# Mutating a minibinder against a Sutterella FeoC domain protein

The starting design was a 65-residue minibinder that laid two helices against a largely helical face of its target, the transcriptional regulator HTH-type FeoC domain-containing protein from Sutterella sp. AM11-39.

Target sequence: MSLLMDIQDYLRRYGTATQPELAQQFRTTFEMVEMVAETLRTKGKVRFTKVLPACASGACSGSCAQTPKHDEGKRVPVRVYEWIGTKP

Starting design: MSRRSRRDLIRLIRRAMRLARRIMRRARNRSSRRTRRELREALELIVDIIKMFPEDEAAELLLNN

On binder helix 1, Leu12 and Leu19 rested along the target helix spanning Glu31 to Lys43, while Arg11, Arg15 and Arg22 formed salt bridges with its glutamates. On helix 2, Leu45, Ile49 and Met52 covered target Leu4, Met32, Met35, Val36 and Thr39.

All structures and binding outcomes here were computed, not measured. Each trial mutated the best design so far, called the template.

## Trial 1: A16I

Binder Ala16, on helix 1, only grazed target Met35 before becoming isoleucine. The predicted effect on binding was strongly unfavorable. No reliable pose emerged, perhaps because a branched side chain could not fit so near the target helix.

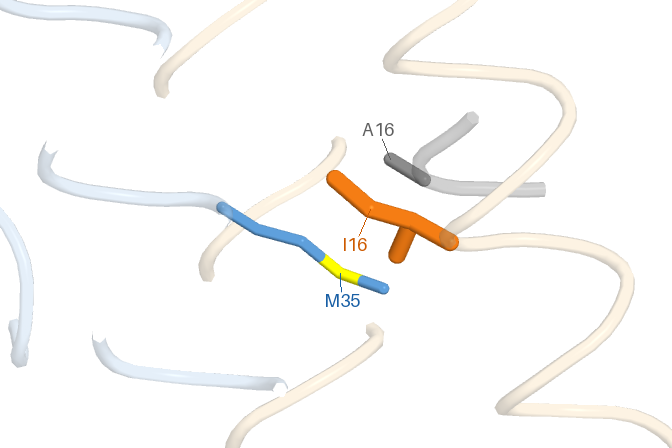
A16I beside target Met35, with the old side chain gray, the new one orange and the target blue. Dashes in these pictures mark polar contacts in a single prediction; the text goes by what most predictions agree on, which may be fewer bonds.

## Trial 2: P54I

Isoleucine replaced binder Pro54, which had no stable target contact on helix 2. The variant was predicted to associate more readily than the template and took its place. Ile54 made no stable contact either, but binder Leu12 and Ala16 settled onto target Met35, while Leu19 left target Met32. Removing a proline may have regularized the helix and indirectly adjusted the fit.

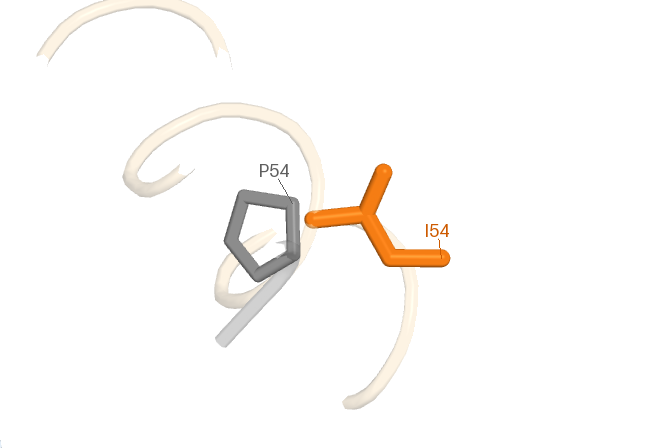
P54I, with no target residue near enough to draw.

## Trial 3: D48W

Binder Asp48, on helix 2, hydrogen-bonded to target Ser2 and leaned on Leu4. With tryptophan there, predicted binding suffered. The ring reached target Leu4, Val36, Thr39 and Leu40, but the hydrogen bond disappeared, as did the salt bridge from binder Arg15 to target Glu38. The added hydrophobic contact apparently did not repay those losses.

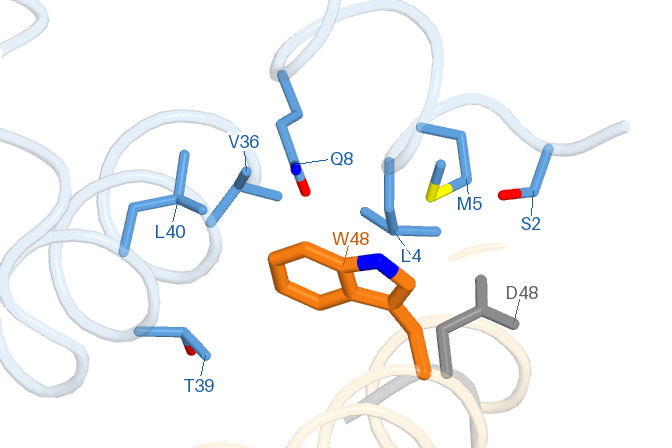
D48W among target Ser2, Leu4, Val36, Thr39 and Leu40.

## Trial 4: D8E

Binder Asp8, on helix 1, lay against target Thr42. Given glutamate instead, the binder was expected to bind about as well, and the template was retained. Glu8 touched the same threonine, suggesting room for a longer acidic side chain.

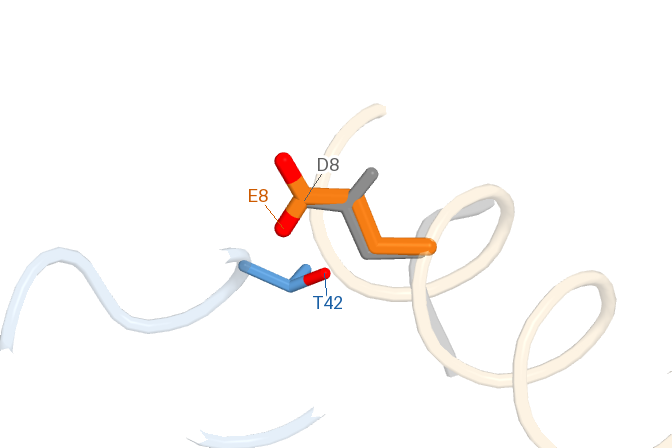
D8E beside target Thr42.

## Trial 5: L12N

Asparagine replaced binder Leu12, which nestled among target Met35, Glu38, Thr39 and Thr42. The computed effect was highly unfavorable for binding. Asn12 only brushed the target, and binder Arg15 lost its salt bridge to target Glu34. A polar amide probably could not reproduce leucine's packing against the nonpolar parts of these side chains.

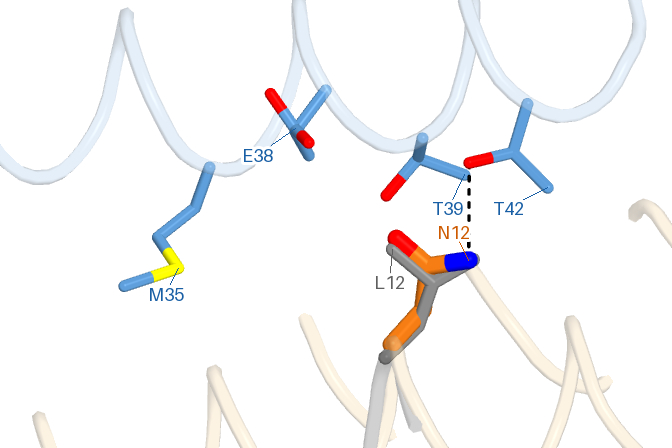
L12N with target Met35, Glu38, Thr39 and Thr42.

## Trial 6: R15Y

Tyrosine replaced binder Arg15, which formed salt bridges with target Glu34 and Glu38 and lay against Met35. The variant was modelled as associating less readily than the template. Tyr15 touched the same residues and hydrogen-bonded to Glu34, so the missing positive charge was the likely cost on this acidic patch.

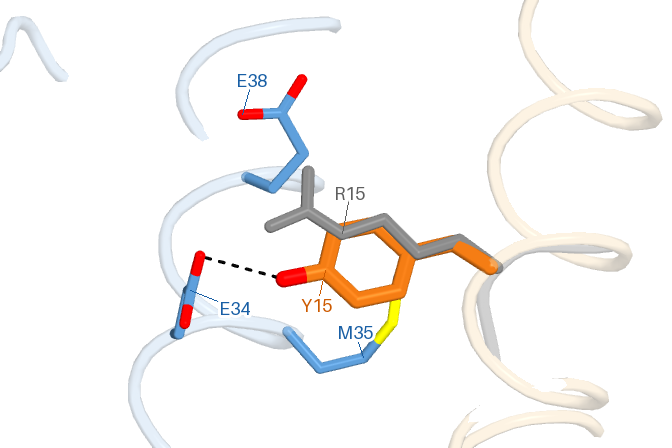
R15Y with target Glu34, Met35 and Glu38.

## Trial 7: L12Q+R26K+L45E+M52A

On binder helix 1, Leu12 occupied its site between target Met35 and Thr42, and Arg26 paired with target Glu31. On helix 2, Leu45 covered target Met32, Met35 and Val36, and Met52 met target Leu4 and Lys43. With all four mutated, predicted binding suffered badly. The binder could not be placed with confidence. Burying a charge at position 45 was a plausible cause, but this trial could not separate the mutations.

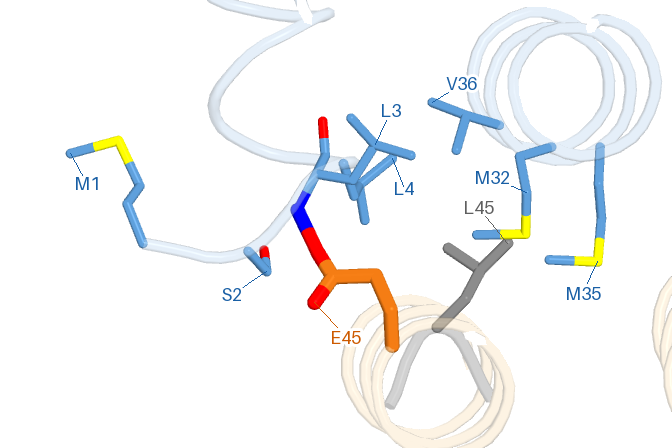
L45E with nearby target residues including Leu4, Met32, Met35 and Val36.

## Trial 8: L12Q

Glutamine alone now replaced binder Leu12 against target Met35, Glu38, Thr39 and Thr42. So changed, the binder was expected to bind far worse. Gln12 touched target Thr39 and hydrogen-bonded to Thr42, but left Met35 and Glu38, and binder Arg11 and Arg15 lost salt bridges. A hydrogen bond seemed a poor exchange for nonpolar packing. L12Q thus sufficed for a large predicted loss, though that did not clear its companions in trial 7.

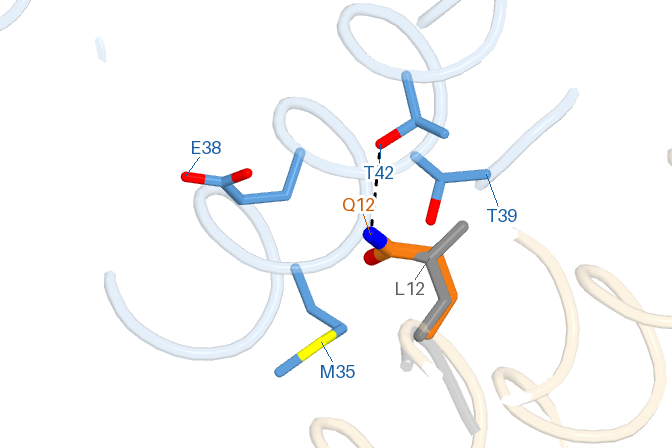
L12Q with target Met35, Glu38, Thr39 and Thr42.

## Trial 9: L12V+R37D+E38L+F53M

Shortening binder Leu12 in that same site accompanied three helix 2 mutations. Binder Arg37 had no stable contact, binder Glu38 skimmed target Thr29, and Phe53 rested on target Lys43. The predicted effect on binding was roughly neutral, and the set was not kept.

The pose shifted. Val12 held target Met35 and Glu38, binder Leu9 took over target Thr39 and Thr42, Leu38 met target Thr29, and Met53 found no lasting partner. Leu9 may have compensated for the smaller valine.

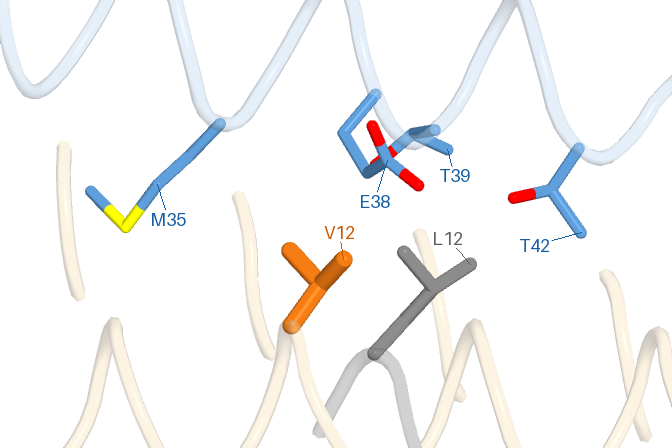
L12V with target Met35, Glu38, Thr39 and Thr42.

## Trial 10: E38D

Binder Glu38, in marginal contact with target Thr29, was shortened to aspartate. The variant was predicted to associate about as readily as the template, which stayed. Asp38 also only skimmed that loop residue, so neither acid seemed to contribute much.

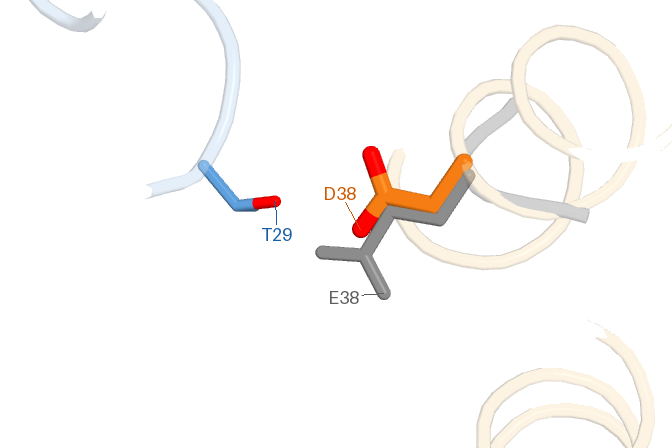
E38D beside target Thr29.

## Trial 11: L45W

Tryptophan replaced binder Leu45 on the hydrophobic patch of target Met32, Met35 and Val36. Modelled binding suffered severely. Trp45 kept Met35 and hydrogen-bonded to target Thr39 but left Met32 and Val36, while binder Leu12 and Ala16 came off Met35. The ring was probably too bulky to let both helices sit closely.

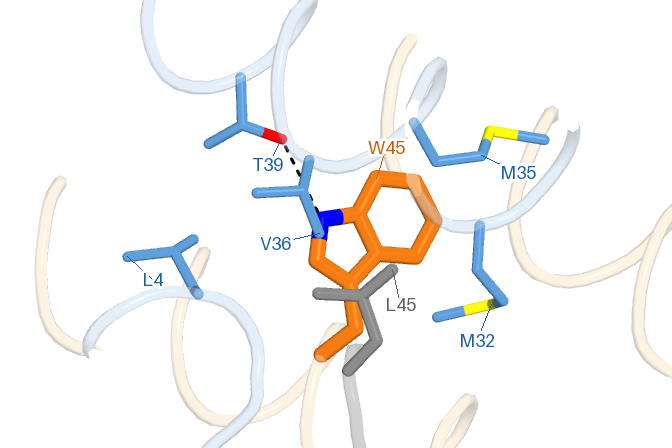
L45W among target Leu4, Met32, Met35, Val36 and Thr39.

## Trial 12: I49N

Binder Ile49, on helix 2, pressed against target Thr39. Given asparagine there, the binder was expected to bind much more weakly. No dependable pose remained to explain why, though Ile49 may have supported hydrophobic packing both at the interface and between the binder's helices.

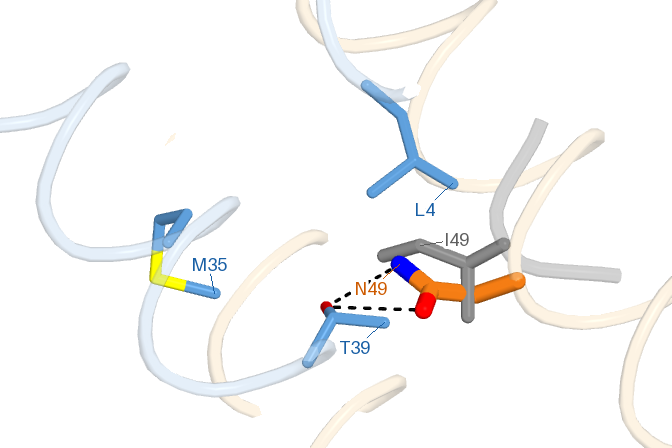
I49N with target Leu4, Met35 and Thr39.

## Trial 13: L12I+E41Q+D48N+M52Q

Binder Leu12, between target Met35 and Thr42, became isoleucine, and three helix 2 residues became amides. Glu41 had grazed target Thr28 and Met32, Asp48 had engaged target Ser2 and Leu4, and Met52 had touched target Leu4 and Lys43. The computed effect was very unfavorable for binding.

Ile12 retained only target Thr42, Gln41 stayed peripheral, and Asn48 lost the bond to target Ser2, although Gln52 gained one to target Gln8. Poorer packing at position 12 and the lost bond may both have mattered, but neither was isolated.

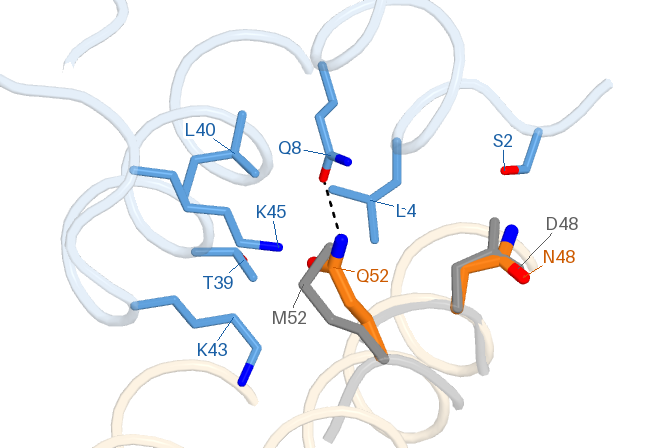
M52Q and D48N with target residues including Ser2, Leu4, Gln8 and Lys43.

## Trial 14: I13L+E38L+E41Q+L62A

Binder Ile13 (helix 1) and Leu62 (helix 2) had no stable target contact, while binder Glu38 and Glu41 hovered by target Thr28, Thr29 and Met32. With all four mutated, the variant was predicted to associate more readily and became the template.

Leu38 lay against target Thr28, Thr29 and Met32, and Gln41 hydrogen-bonded to Thr28 and touched Met32. Binder Leu19 and Ala42 also closed on Met32 as Leu45 left it, and binder Arg26 lost its salt bridge. Leu13 and Ala62 stayed out of steady contact. Better coverage around the target loop was a likely reason, but no single mutation could be credited.

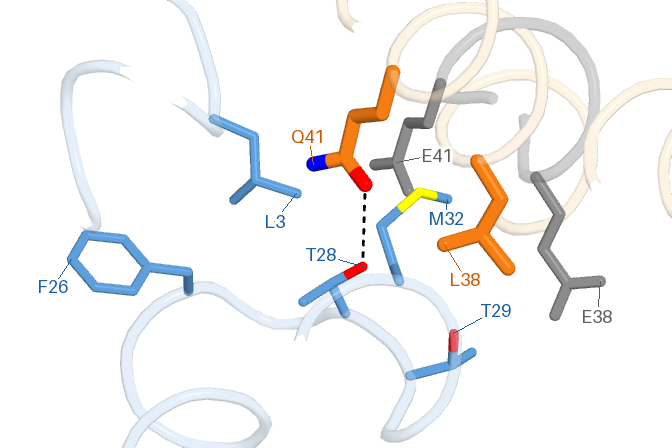
E41Q and E38L with target Leu3, Phe26, Thr28, Thr29 and Met32.

## Trial 15: I10R

Arginine replaced binder Ile10, a helix 1 residue without a lasting target contact. Predicted binding was essentially unaffected, and the mutation was not kept. Arg10 found no partner either, presumably because it faced away from the target.

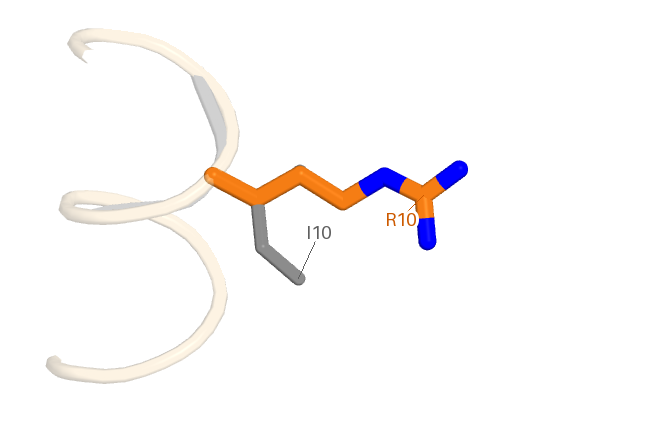
I10R, with no target residue close enough to show.

## Trial 16: L12A

Binder Leu12 still sat among target Met35, Glu38, Thr39 and Thr42. With it trimmed to alanine, the binder was expected to bind far worse. Ala12 merely brushed target Thr39, and binder Ala16 and Phe53 lost contacts. Binder Leu9 reached target Thr42, but apparently could not make up for the missing bulk.

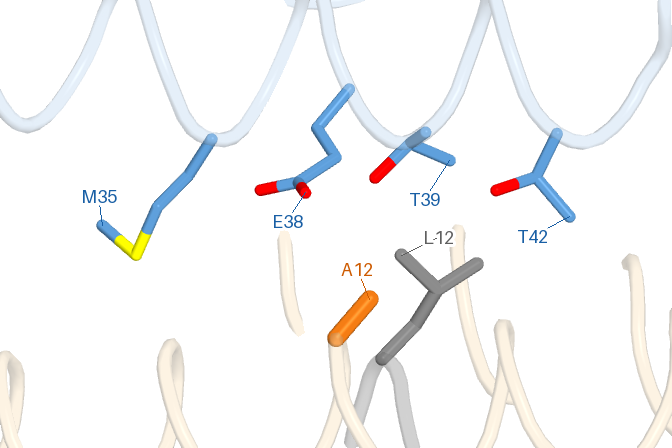
L12A with target Met35, Glu38, Thr39 and Thr42.

## Final design: I13L+E38L+E41Q+P54I+L62A

The best design combined the mutations of trials 2 and 14 and was predicted to bind far better than the starting design, with a confidently modelled interface.

Final sequence: MSRRSRRDLIRLLRRAMRLARRIMRRARNRSSRRTRRLLRQALELIVDIIKMFIEDEAAELALNN

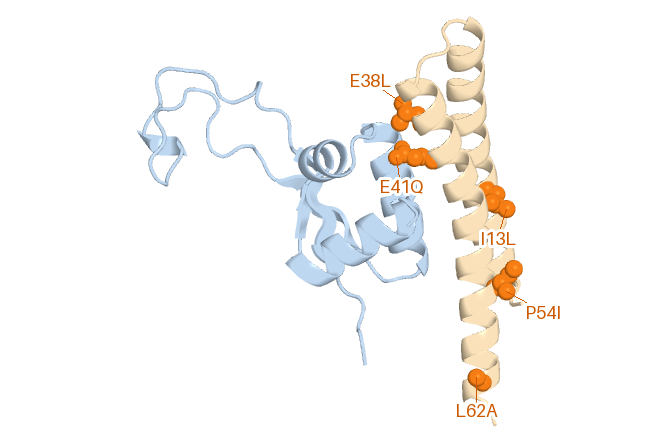
The whole final complex, with the target pale blue, the binder pale orange and the mutated side chains as orange spheres.

## What the predictions favored

The predictions favored a closely fitted aliphatic center, with binder Leu12, Leu45 and Ile49 around target Met35 and Thr39 and a small Ala16 alongside. Polar residues at 12 or 49, alanine at 12, and extra bulk at 16 or 45 were the changes to avoid. Valine at 12 was tolerated in a combination that shifted the pose.

Around that center, they favored a positive Arg15 facing the target's glutamates, and Asp48 bonded to target Ser2, over aromatic replacements. The gains came from replacing the proline at 54 and from a set that put Leu38 and Gln41, in place of acids, against target Thr28, Thr29 and Met32. Overall, the models preferred preserving the center and its polar surroundings while extending contact toward the target loop.